# Antibody substitutions against 50S ribosomal protein L6

Target, 50S ribosomal protein L6: MVIGVTEGFTKKLQLVGVGYRAAVKGNVINLSLGFSHPVDHQLPAGITAECPTQTEIVLKGADKQVIGQVAADLRAYRRPEPYKGKGVRYADEVVRTKEAKKK

Starting Fv, with heavy (HC) and light (LC) chains each numbered sequentially: VH: EVQLVQSGAEVKKPGASVKVSCKASGYTPTVYIDHWVRQAPGQGLEWIGGIMAVIDKTFYRRKFQGRVTMTADTSTSTVYMELSSLRSEDTAVYYCAREIPTEGYNIKYWGQGTLVTVSS VL: DVQVTQSPSSLSASVGDRVTITCRSSQSLLYYDGKNYLSWYLHKPGKAPQLLIYEASNRESGVPDRFSGSGSGTDFTLTISSLQPEDFATYYCQQSATQLYTFGQGTKVEIK

Nothing here is measured: all structures and effects on binding are a model's predictions.

## LC Y31L + D33F

What do two hydrophobic substitutions in CDR-L1 do?

They are predicted to be severely damaging compared with the starting design, our initial reference. There, LC Y31 lies against target P80, E81 and P82 and hydrogen-bonds to the P80 backbone, while LC D33 forms a salt bridge with target R75. Neither new side chain can make those polar bonds, but the mutant cannot be placed reliably, and neither substitution can be singled out.

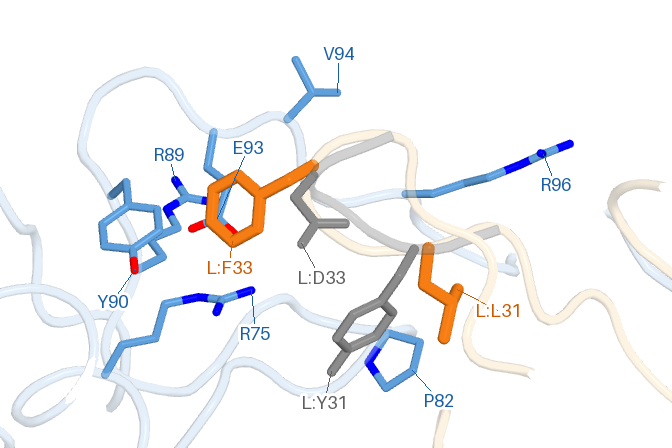
LC Y31L + D33F overlaid on the reference pose near target R75, P82 and E93, with old side chains gray, new ones orange and target residues blue. Throughout, dashed lines are the polar contacts of just the one model drawn; the text follows the consensus of the predictions, so the two can differ.

## HC T30Y

How does an aromatic ring fare at this CDR-H1 position?

Predicted affinity decreases. HC T30 only grazes target H41, D73 and Y77. Tyrosine may be too bulky and rigid here, although the mutant's binding geometry is uncertain.

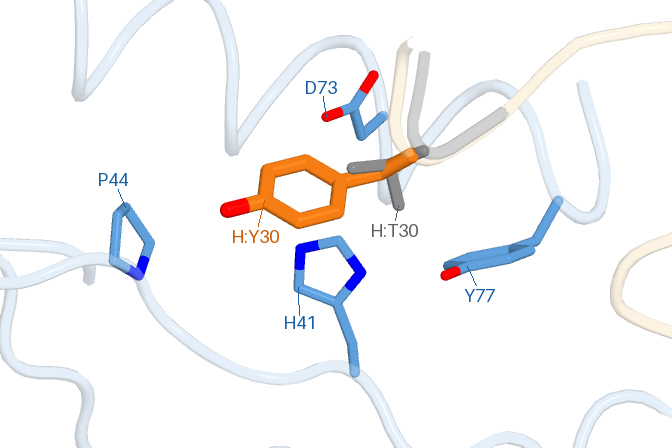
HC T30Y near target H41, D73 and Y77.

## HC M52I + K57R

What follows from two conservative substitutions in CDR-H2?

The pair is predicted to be highly beneficial and becomes the reference. HC R57 keeps the lysine's contact with target F35 and adds a hydrogen bond to the target Y77 backbone, despite remaining near positively charged target R78. HC I52 only brushes target Y77, where methionine packs.

Elsewhere, HC T30 gains contact with target H41, HC P101 with target A72 and LC Y31 with target R79, while LC T98 loses its backbone bond to that arginine. The new guanidinium group, a versatile hydrogen-bond donor, may contribute, but neither substitution is tested alone.

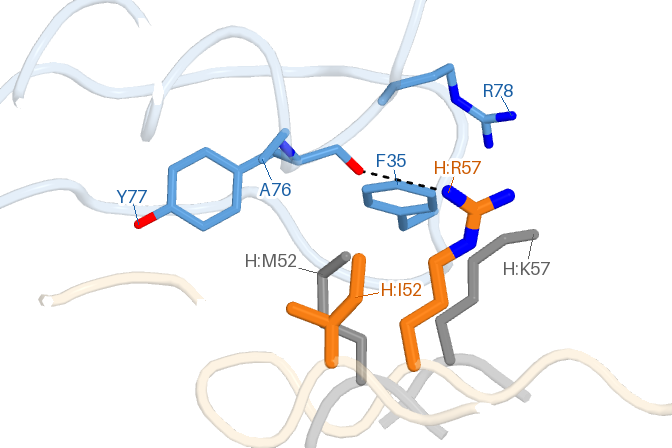
HC M52I + K57R with target F35, A76, Y77 and R78.

## LC Q99K

What happens when CDR-L3 gains a positive charge?

The substitution is predicted to be very harmful. Neutral LC Q99 rests against target R79, so lysine would plausibly bring like charges together. No dependable structure emerges to confirm this.

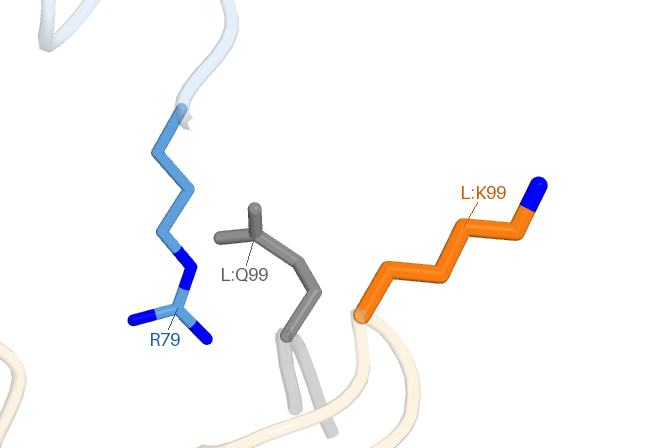
LC Q99K beside target R79.

## HC V31R

How does arginine compare with valine in CDR-H1?

Predicted affinity decreases sharply. HC V31 sits against target helix residues D73 and Y77. Arginine might seem a partner for that aspartate, but the mutant has no reliable pose, perhaps because a long side chain does not fit.

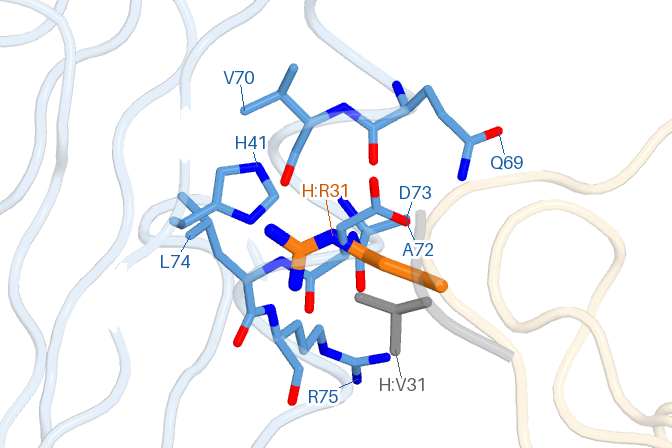
HC V31R overlaid on the reference pose near target H41, Q69 and D73.

## LC Y31L

What does this CDR-L1 substitution do on its own?

It is predicted to be deleterious. Leucine keeps contact with target P82 but loses the tyrosine's packing on target P80 and E81 and its hydrogen bonds to target R79 and P80. Neighboring LC Y32 also loses bonds to target P82 and E93. New bonds from LC Y32 and LC Y37 to target R75 apparently fail to compensate.

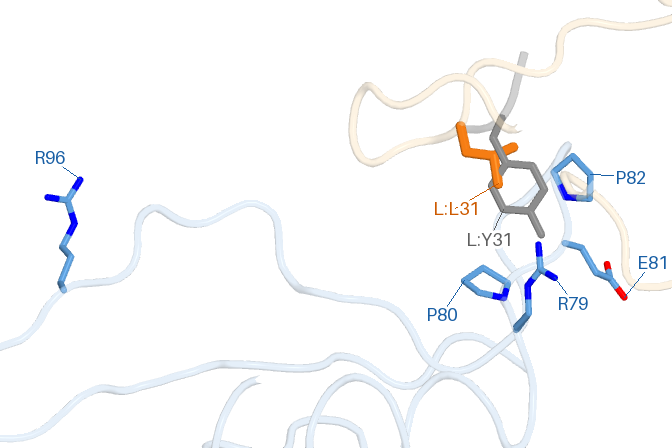
LC Y31L with target R79, P80, E81 and P82.

## LC T98S + Q99F

What if one CDR-L3 residue shrinks while its neighbor turns aromatic?

Together they are predicted to be strongly damaging. In the reference, target R79 meets LC Q99 and, faintly, LC T98. Phenylalanine replaces a flexible amide with a rigid ring that may crowd the arginine, but the pose is uncertain and serine may share the blame.

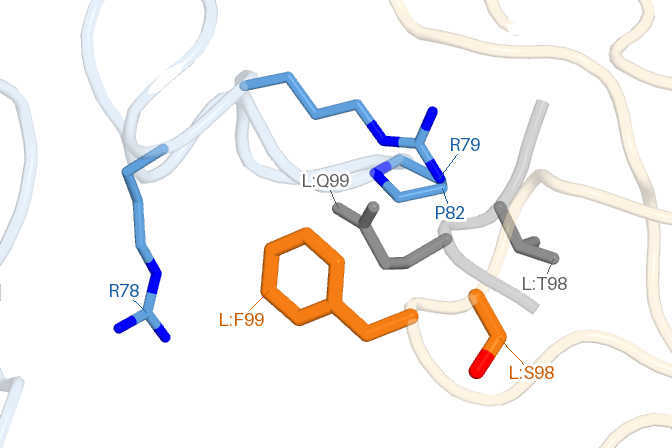
LC T98S + Q99F near target R78, R79 and P82.

## HC V31L + Y105W

What is the effect of larger side chains in CDR-H1 and CDR-H3?

A large decrease in affinity is predicted. HC V31 contacts target D73 and Y77, while HC Y105 lies against target R79 and hydrogen-bonds to target R75. Added bulk at either site, or loss of the tyrosine hydroxyl, could be responsible; the mutant yields no trustworthy pose.

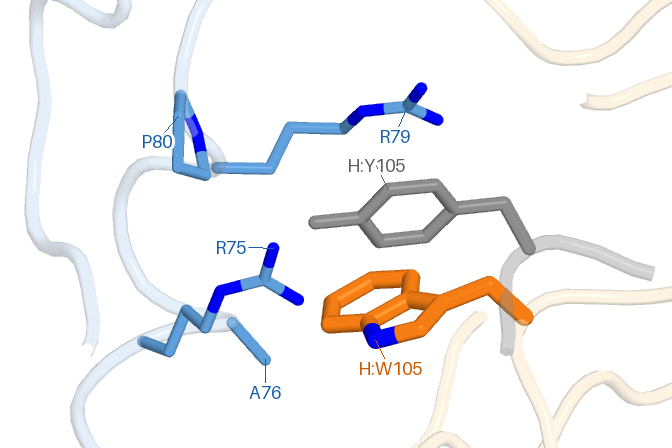
HC Y105W overlaid on the reference pose near target R75, A76, R79 and P80.

## HC T30Q

How does glutamine fare in place of this CDR-H1 threonine?

It is predicted to be advantageous and is carried forward. Where threonine simply touches target H41, glutamine also hydrogen-bonds to it, packs against target Q42 and bonds to that residue's backbone. A slender, flexible amide seems to suit this target strand better than short threonine or bulky tyrosine.

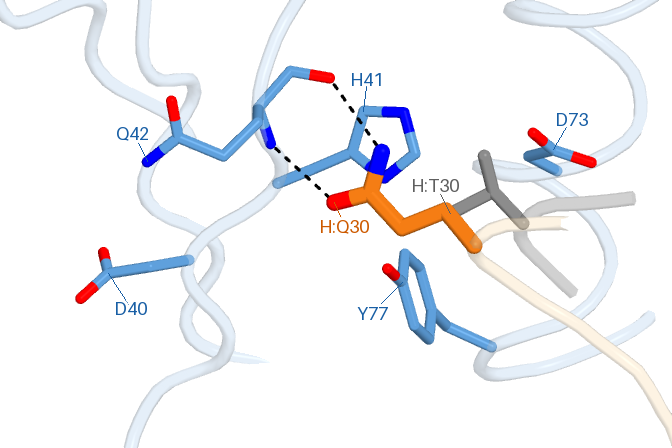
HC T30Q beside target D40, H41 and Q42.

## HC E99D

Does shortening an acidic side chain in CDR-H3 matter?

The change is predicted to be highly deleterious. Neither residue touches the target consistently, yet HC P101 loses contact with target A72, and LC Y32 loses its backbone bond to target P82 and its packing on target R89. The glutamate may support the loop's shape, though direct contacts offer no explanation.

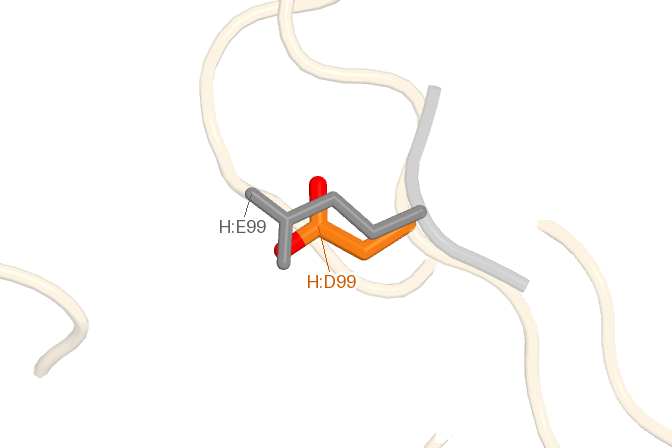
HC E99D, with no target residue close enough to draw.

## HC Y105D

What happens when aspartate replaces this CDR-H3 tyrosine?

The mutant is predicted to be harmful to binding. Aspartate keeps the contact with target R79 and forms salt bridges with target R75 and R79. However, LC Y31 and LC A97 lose hydrogen bonds to target R79, and LC Y32 loses its bond to target P82. The new charge pairs seem to come at the expense of the surrounding network.

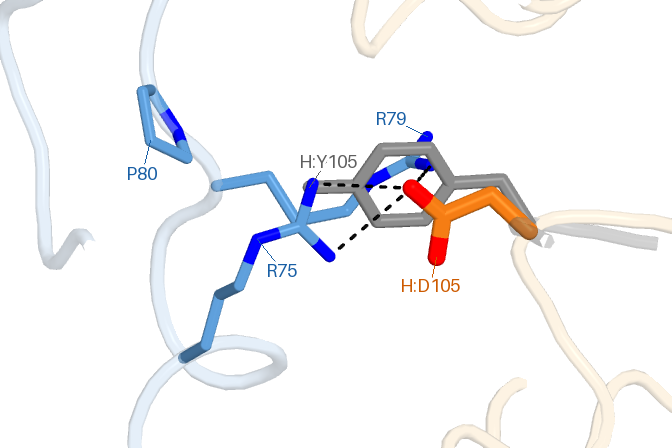
HC Y105D with target R75, R79 and P80.

## HC I55Y

How does tyrosine compare with isoleucine in CDR-H2?

Predicted affinity decreases steeply. HC I55 nestles against target F35, V39 and Y77, a hydrophobic patch suited to a branched aliphatic side chain. Tyrosine may be too large or too polar, though its placement is unresolved.

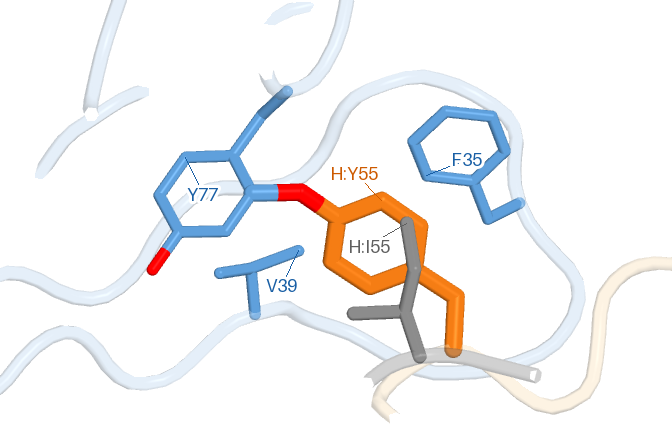
HC I55Y beside target F35, V39 and Y77.

## HC I52M + E103W

What if methionine returns to CDR-H2 while tryptophan enters CDR-H3?

This combination is predicted to be very damaging. HC M52 regains packing on target Y77, while HC position 103 makes no lasting contact before or after. HC P101 loses target A72, and LC Y32 loses contacts with target P82 and R89. The loops may shift, but the cause cannot be assigned to either substitution.

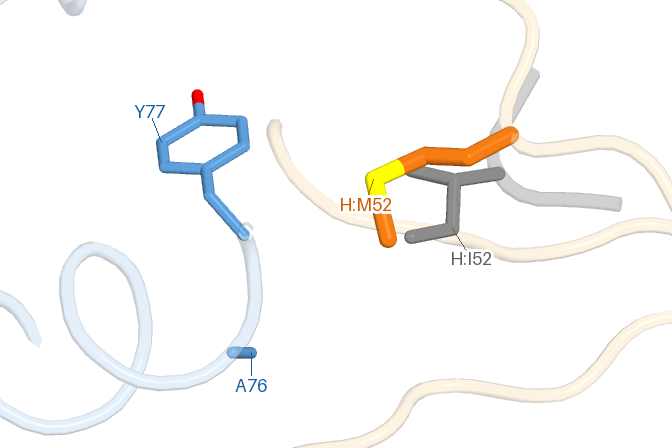
HC I52M near target A76 and Y77.

## HC P29G

What does exchanging proline for glycine do in CDR-H1?

Predicted affinity increases, and this mutant becomes the reference. Neither residue has a persistent target contact, so contacts do not explain the gain. A freer backbone may help neighboring HC Q30 and HC V31 settle.

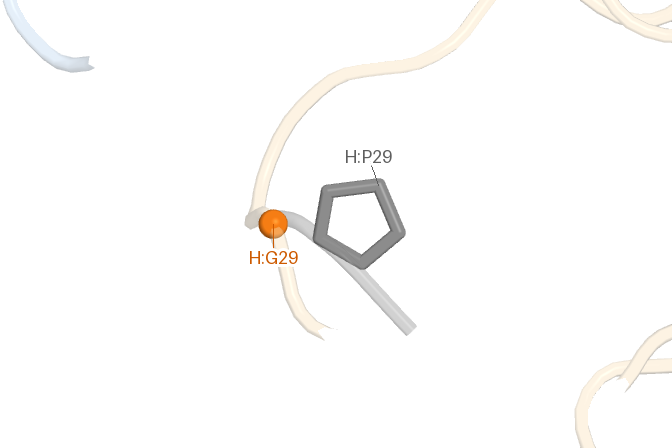
HC P29G, with no target residue near enough to show.

## HC V54K

How does lysine fare at this CDR-H2 position?

It is predicted to be strongly deleterious. Valine skims target Y77, and lysine only skims target H41 and Y77. Although HC V31 gains contacts with target D73 and A76, HC Q30 loses its packing on target H41 and its bond to target Q42, and HC P101 loses target A72. Lysine may be displacing its neighbors.

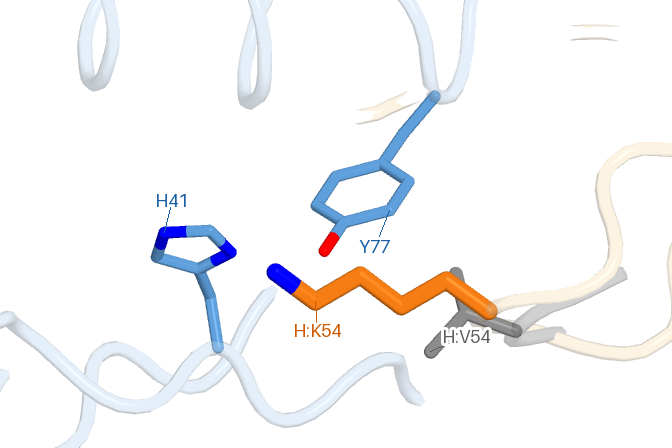
HC V54K near target H41 and Y77.

## What this target wants from a binder

The best design carries HC P29G + T30Q + M52I + K57R and is predicted to bind much better than the start.

Its sequence: VH: EVQLVQSGAEVKKPGASVKVSCKASGYTGQVYIDHWVRQAPGQGLEWIGGIIAVIDRTFYRRKFQGRVTMTADTSTSTVYMELSSLRSEDTAVYYCAREIPTEGYNIKYWGQGTLVTVSS VL: DVQVTQSPSSLSASVGDRVTITCRSSQSLLYYDGKNYLSWYLHKPGKAPQLLIYEASNRESGVPDRFSGSGSGTDFTLTISSLQPEDFATYYCQQSATQLYTFGQGTKVEIK

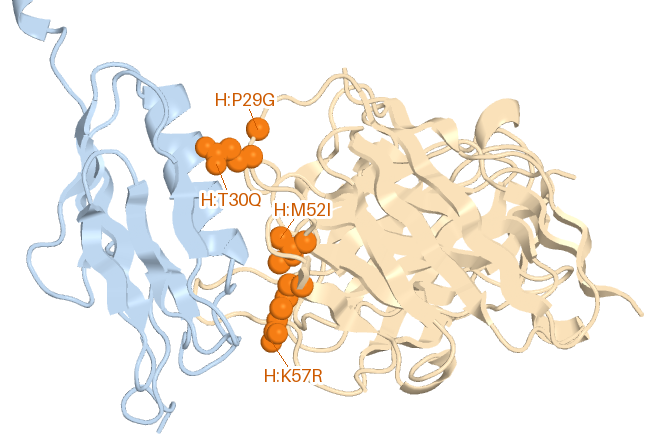
The final complex, with the target pale blue, the binder pale orange and side chains that differ from the start as orange spheres.

On the heavy chain, the predictions favor compact hydrophobic residues: HC V31 against target D73 and Y77, and HC I55 against target F35, V39 and Y77. They favor a flexible amide at HC 30 for target H41 and Q42, glycine at HC 29, and HC I52 together with HC R57. HC P101 and HC T102 cover the target helix around A72.

Around target R75 and the R79 to P82 loop, the favored design uses tyrosines that both pack and hydrogen-bond: HC Y105, LC Y31 and LC Y32. Target R79 is further held by neutral LC Q99, LC Y101 and the backbones of LC S96 and LC A97.

The predictions argue against tyrosine at HC 30 or HC 55, positive charge at HC 31, HC 54 or LC 99, and trading HC Y105 for salt bridges. They also favor keeping HC E99, even though it has no steady contact with the target.